Researcher: The target is a HicB family antitoxin of a type II toxin-antitoxin system from an unclassified Mesorhizobium, possibly just one domain of it: MMDKTAIRLVVFKDGDHYIAQALEVDIAAQGDTPEEASRRLGIALNAEARDAKAEGRNLLDLGPAPETVRVLYEDRVVSREQKMVA

The starting binder is a nanobody: QVQLVESGGGLVQAGGSLTLSCVASGRTLSDYSMGWFRQAPGKEREFVAAISRIRGKTNYADSVKGRFTISRDDAKNTVYLQMNSLKPEETAVYYCAAGRTQSYREDESRYPYWGQGTQVTVSS

Predicted starting complex, target first:
Amino acid sequence: MMDKTAIRLVVFKDGDHYIAQALEVDIAAQGDTPEEASRRLGIALNAEARDAKAEGRNLLDLGPAPETVRVLYEDRVVSREQKMVA
Amino acid sequence: QVQLVESGGGLVQAGGSLTLSCVASGRTLSDYSMGWFRQAPGKEREFVAAISRIRGKTNYADSVKGRFTISRDDAKNTVYLQMNSLKPEETAVYYCAAGRTQSYREDESRYPYWGQGTQVTVSS
Repeated sequence: MMDKTAIRLVVFKDGDHYIAQALEVDIAAQGDTPEEASRRLGIALNAEARDAKAEGRNLLDLGPAPETVRVLYEDRVVSREQKMVA
Repeated sequence: QVQLVESGGGLVQAGGSLTLSCVASGRTLSDYSMGWFRQAPGKEREFVAAISRIRGKTNYADSVKGRFTISRDDAKNTVYLQMNSLKPEETAVYYCAAGRTQSYREDESRYPYWGQGTQVTVSS
């Protein structure tokens, strides 16, 4: 049975780009569109999860996003998403 | 996994300059925020400079602002620390570190991958 971790994220505009920021782990990605930023964040999360598992670390040991970002999730950012990370 | 190798350390007179390099292998550097930390004899390791994974935002310890510059060259998979106007108290082993964290780049616990360090000695 595979344990999966739900990772919430917010996407917001930053200058000429969009930033996707995970909440439970302080990882982010950028893209030219909200969709690309979210996609790249998923890739980064999965890569870190694989590396952490291989090294006996927990993905969440990186620590969460800053509080200012976490409150954006509650205050209706451009989009909110959830990604399941193995 | 990413492997990091620092170089460019050595002996320099106070007021002089050095450029440190950190070459990454095993993974592309663009996947990581990168940091430089240093540890003087008998002291705890301390933050020097960091550059973020996205947009290349930089942070510096207050003690080095205006004198040190961190930069990255993703094509060469290398991060640099240009150190100018060096002071004797900056004698230390300098470490390169990598992590996927975007924030809290001054916090060494956010970096799972570390180089072996390179010695910088600043003579008065």

How does it sit?

Modeller: Every structure and binding effect here is computed, not measured. Numbering runs sequentially along each chain, without an antibody scheme.

In CDR3, binder R100 lies against target I27, A47 and E48 and forms salt bridges with E48 and D51. Binder T101 and Q102 hydrogen-bond to target D26, while binder R110 pairs with D26 and reaches L62 and G63. CDR2 meets the target's strands: binder R53 bonds to the A28 backbone, I54 covers I19 and A28 through Q30, and R55 pairs with D14. In CDR1, binder R27 pairs with target D51. This design is our baseline.

Researcher: What happens in the first trial, R100N?

Modeller: The modelled interaction gets weaker. Arginine offers a long stem to target I27 and A47 and a positive tip to E48 and D51. Asparagine is short and neutral, and the variant has no reliable placement, so the chemical explanation is an inference.

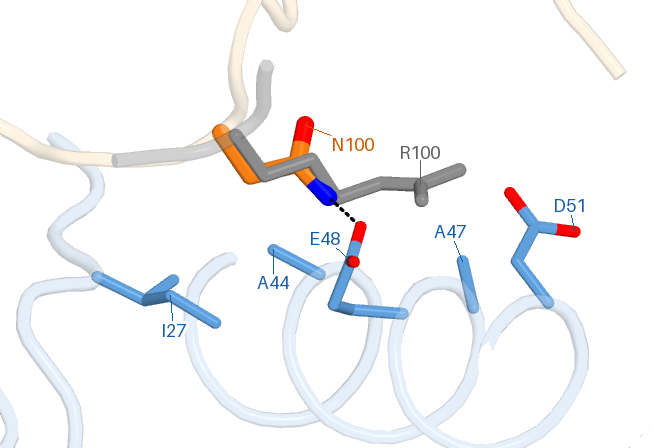
R100N near target I27, A47, E48 and D51, with the old side chain gray, the new one orange and target residues blue. Throughout, dashed lines are the polar contacts of just the one model drawn; the discussion ignores those that don't recur across predictions.

Researcher: And R100S?

Modeller: It is predicted to weaken binding, again without a trustworthy pose. Serine can hydrogen-bond, but presumably lacks the reach and charge to replace arginine at the acidic target helix.

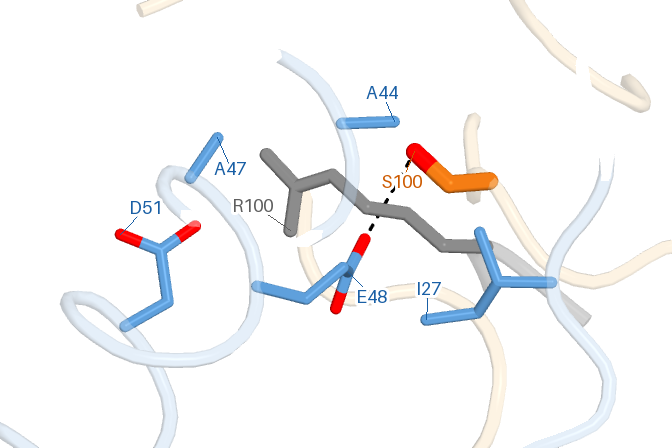
R100S beside target I27, A47, E48 and D51.

Researcher: What about R55L, in CDR2?

Modeller: The calculation disfavors it. Leucine cannot make arginine's salt bridge to target D14, which may matter in this baseline, though the variant's position is too uncertain to tell.

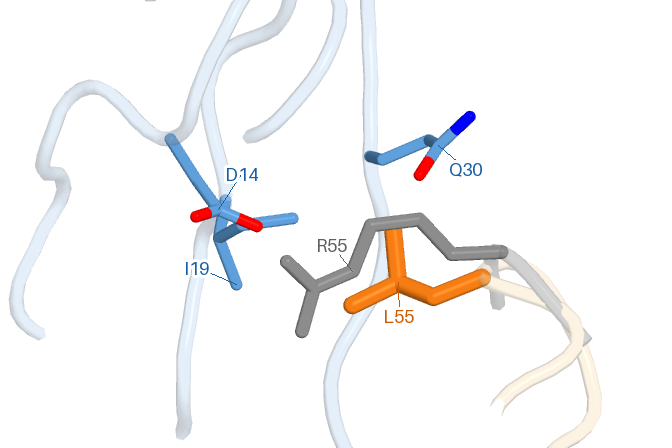
R55L laid onto the earlier design's pose, with target D14, I19 and Q30.

Researcher: How does Y32S fare in CDR1?

Modeller: It is a predicted loss. Binder Y32 only grazes target D51, and the serine variant has no dependable pose, so contacts don't explain this. The ring might support the neighbouring loops.

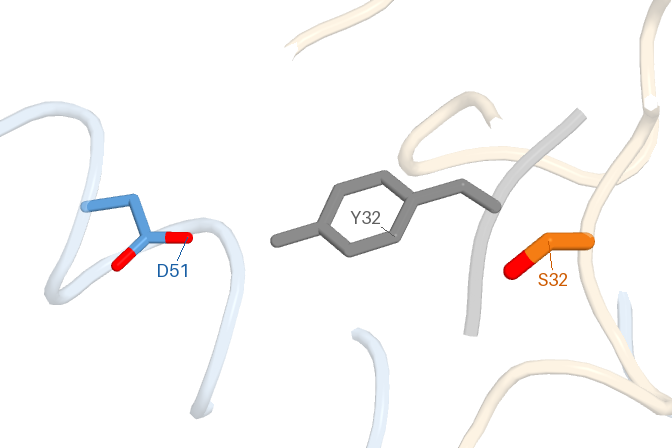
Y32S near target D51.

Researcher: Next is I54Y+R55L.

Modeller: The pair is predicted to be harmful, and its docking is uncertain. A bulky ring replaces the isoleucine fitted against target I19 and A28 through Q30, and the D14 salt bridge is no longer possible. Since R55L is disfavored alone here, the tyrosine's share is unknown.

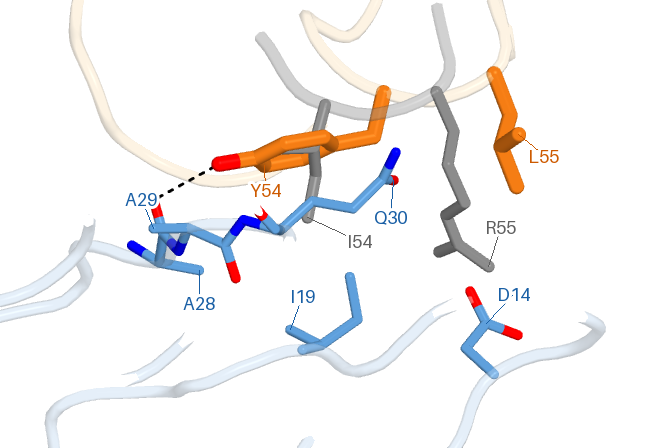
I54Y+R55L with target D14, I19, A28, A29 and Q30.

Researcher: What does S103R do?

Modeller: It weakens the modelled interaction. This CDR3 serine only brushes target D26. Arginine could in principle pair with that acid, but no convincing pose emerges. Crowding is one possible reason.

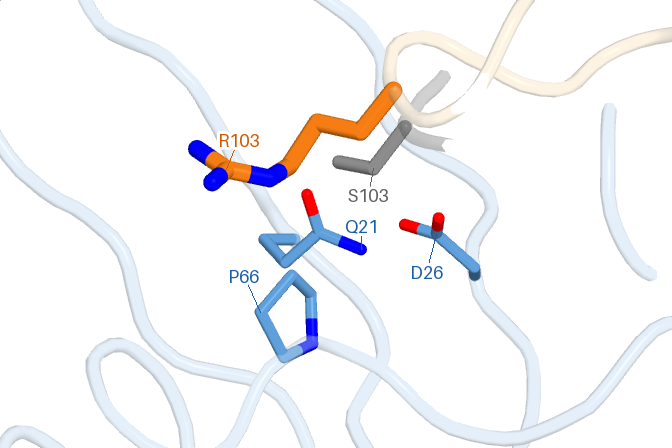
S103R near target Q21, D26 and P66.

Researcher: And R55K+P112I?

Modeller: That combination is disfavored by the calculation, with no settled pose. Lysine keeps the charge facing target D14 but changes its geometry. Binder P112 has only marginal contact with target R57 and L62, though proline may hold CDR3 in shape. The effects cannot be separated.

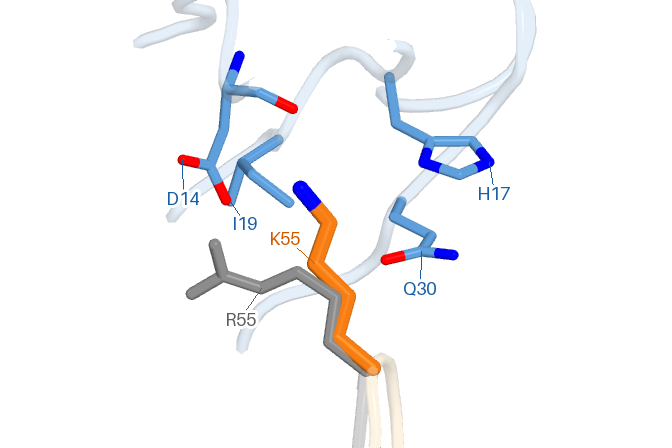
R55K laid onto the earlier design's pose, with target D14, H17, I19 and Q30.

Researcher: What about Y104L+R105L, in CDR3?

Modeller: This is a predicted gain, and it becomes the baseline. Neither original residue holds a steady contact. Now binder L104 rests on target P66, a natural nonpolar pairing, while L105 stays unengaged. Binder T101 gains contact with target L62 but loses its hydrogen bonds to D26, and I54 leaves target I19. The P66 contact is a plausible cause, but neither mutation is tested alone.

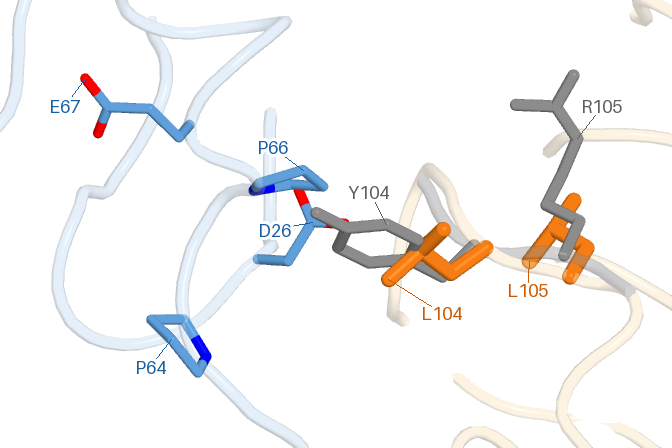
Y104L+R105L with target D26, P64, P66 and E67.

Researcher: On that baseline, how does Q102F fare?

Modeller: The modelled interaction gets much stronger, and the mutation is carried forward. Glutamine lies against target A28 and makes a backbone hydrogen bond with D26. Phenylalanine instead settles onto F12 and I19, and covering that hydrophobic strand surface probably drives the gain.

The neighbours adjust too. Binder R27 gains a salt bridge and Y32 a hydrogen bond to target E48, and I54 returns to I19. Meanwhile binder R53 loses its bond to target A28, I54 leaves A29, and R100 leaves A47.

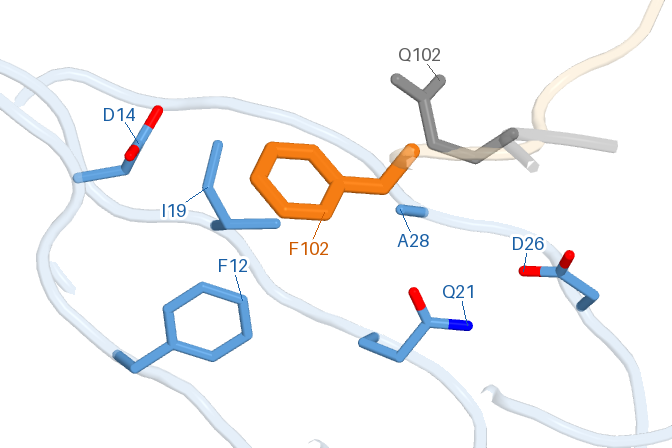
Q102F among target F12, D14, I19, Q21, D26 and A28.

Researcher: What comes of R55K+Y113F?

Modeller: A large predicted loss, with no reliable pose. In this baseline, binder R55 only skims target D14 through D16, whereas Y113 lies against E48 and D51 and hydrogen-bonds to both. Phenylalanine lacks the hydroxyl for those bonds. That makes it the likelier culprit, although the lysine is not ruled out.

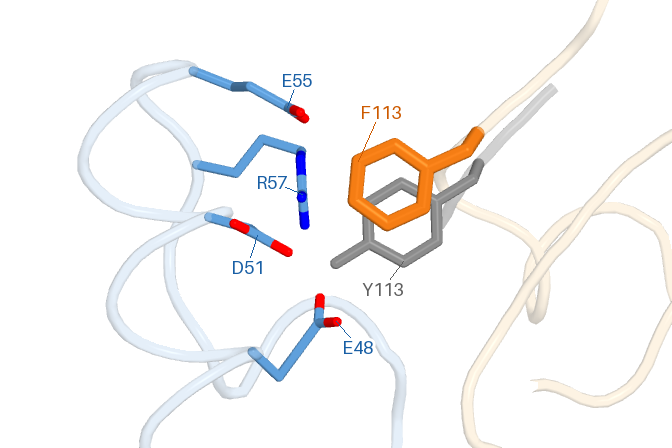
Y113F with target E48, D51, E55 and R57.

Researcher: And R55Y+R110Y?

Modeller: The pair is predicted to weaken binding greatly. Binder R110 forms a salt bridge with target D26, contacts G63 and bonds to the backbone of L62 and P64. Tyrosine has neither the charge nor the multiple donors for that arrangement. I suspect this matters more than replacing the loosely engaged R55, but the pose is uncertain and neither change is isolated.

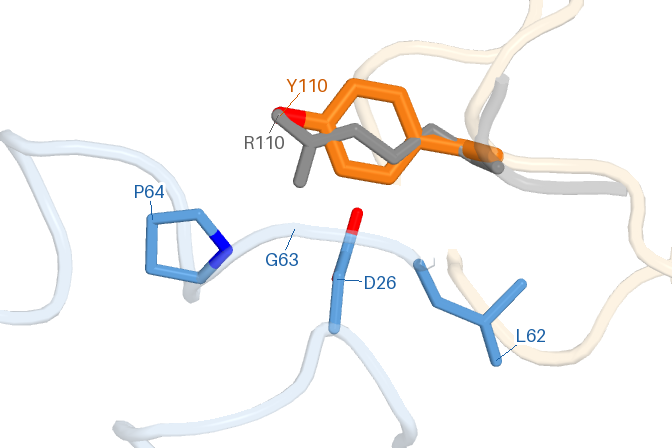
R110Y laid onto the earlier design's pose, with target D26, L62, G63 and P64.

Researcher: Next is I54T+S109D.

Modeller: The calculation strongly disfavors it. Threonine keeps contact with target Q30 and adds a hydrogen bond there, but gives up isoleucine's hold on I19. At binder 109, serine grazes target D61 and L62, while aspartate grazes only L62 and brings negative charge toward an acidic region.

Binder F102 gains target A28, but R110 loses its close fit against D26 and G63 and its bond to L62. Either mutation, or both, could be responsible.

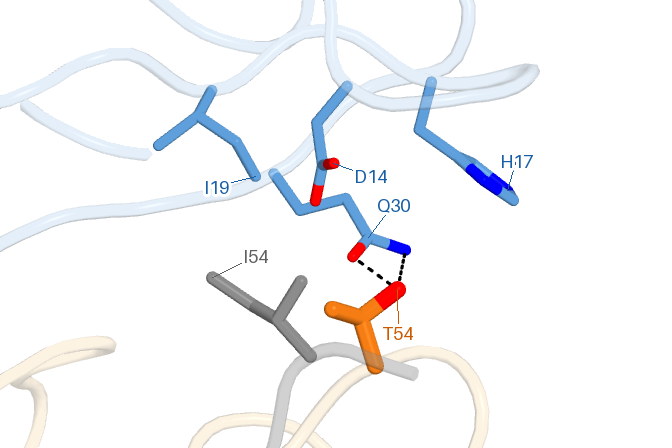
I54T beside target D14, H17, I19 and Q30.

Researcher: What does R53F do?

Modeller: It is predicted to be helpful and joins the baseline. By this stage the CDR2 arginine has just a glancing contact with target Q30. Phenylalanine lies along A28, A29 and Q30, and its backbone hydrogen-bonds to Q30. The small alanines probably leave an accessible surface that suits a flat ring.

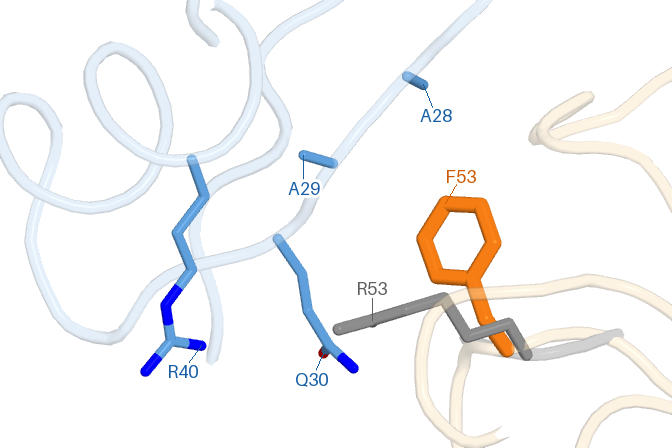
R53F with target A28, A29, Q30 and R40.

Researcher: How does R55L fare on this baseline?

Modeller: It is predicted to be harmless but no real gain, so R55 stays. Neither arginine nor leucine holds a steady contact, though binder I54 picks up target H17. The earlier cost of this mutation may reflect the D14 salt bridge, which this baseline no longer has.

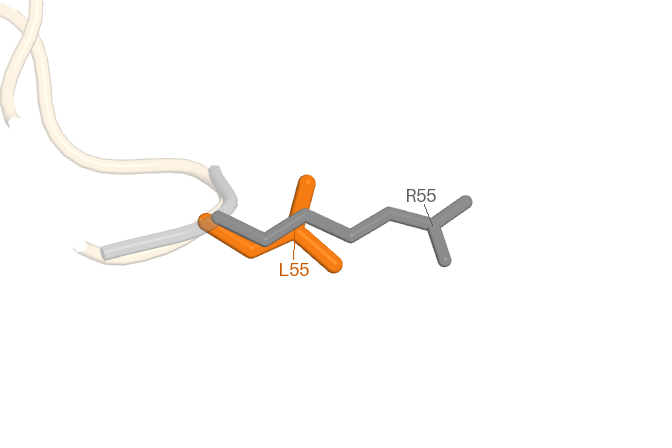
R55L, with no target residue close enough to be drawn.

Researcher: What about R100F?

Modeller: The modelled interaction gets far weaker. Phenylalanine retains arginine's contacts with target I27 and A44 and the backbone bond to A28, but loses E48 and its salt bridge. Binder R27 and Y32 also let go of E48, and I54 leaves target Q30, although F102 gains target A28 and V69. Together with asparagine and serine, this suggests that the position needs positive charge as well as reach.

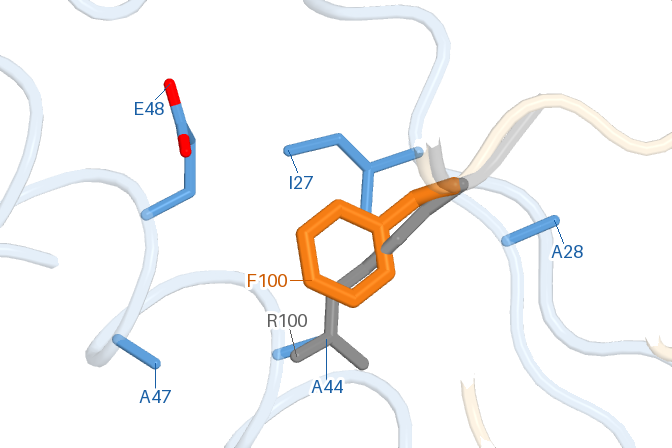
R100F among target I27, A28, A44, A47 and E48.

Researcher: And F102W?

Modeller: The predicted interaction is about unchanged, so F102 stays. Tryptophan still covers target F12 and I19, trades D14 for A28, and hydrogen-bonds to Q21. Either ring seems to serve this patch, and the added bond brings no clear net benefit.

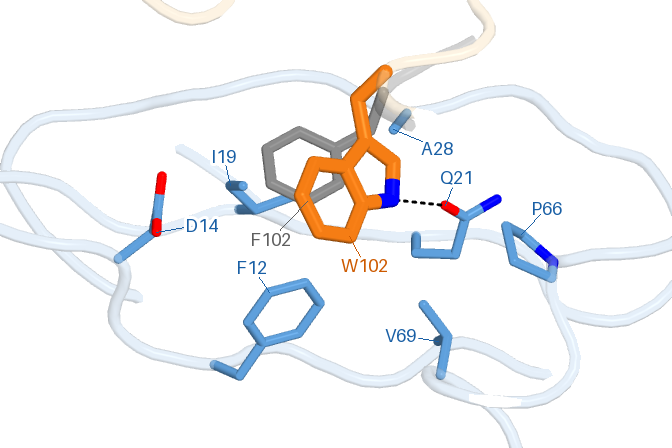
F102W with target F12, D14, I19, Q21 and A28.

Researcher: Which design comes out best overall?

Modeller: The one carrying R53F+Q102F+Y104L+R105L, which is predicted to bind far more strongly than the start and has a confidently modelled interface: QVQLVESGGGLVQAGGSLTLSCVASGRTLSDYSMGWFRQAPGKEREFVAAISFIRGKTNYADSVKGRFTISRDDAKNTVYLQMNSLKPEETAVYYCAAGRTFSLLEDESRYPYWGQGTQVTVSS

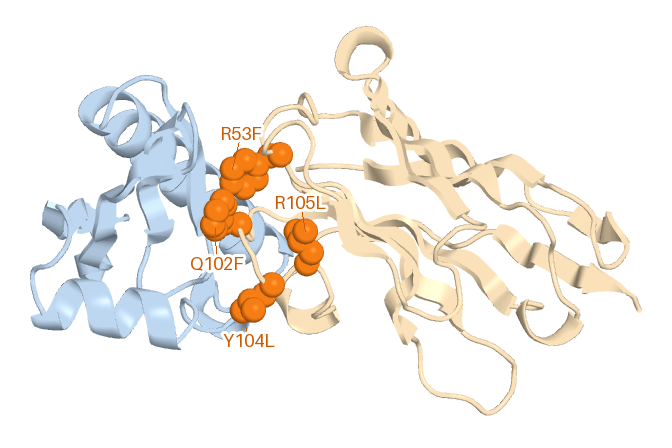
The whole final complex, with the target pale blue, the binder pale orange and side chains that differ from the start as orange spheres.

Researcher: So what does this target want from a binder?

Modeller: The predictions favor nonpolar side chains over its strands and charged or hydrogen-bonding ones at its acids. On the strands, that means an aromatic at binder 102 over target F12 and I19, and phenylalanine at 53 along A28 through Q30. With less certainty, they favor isoleucine at 54 against target I19 and leucine at 104 against P66.

Facing target E48 and D51, they favor binder R100 and Y32, along with R27 and Y113 as modelled partners of both acids. Binder R110 suits target D26 and the loop backbone nearby, though the evidence for 110 and 113 comes from paired mutations. Position 55 tolerates leucine in the final design.

The predictions argue against neutral replacements for R100, serine at 32 and arginine at 103. More tentatively, avoid a small polar residue at 54 or an acid at 109 near target D61.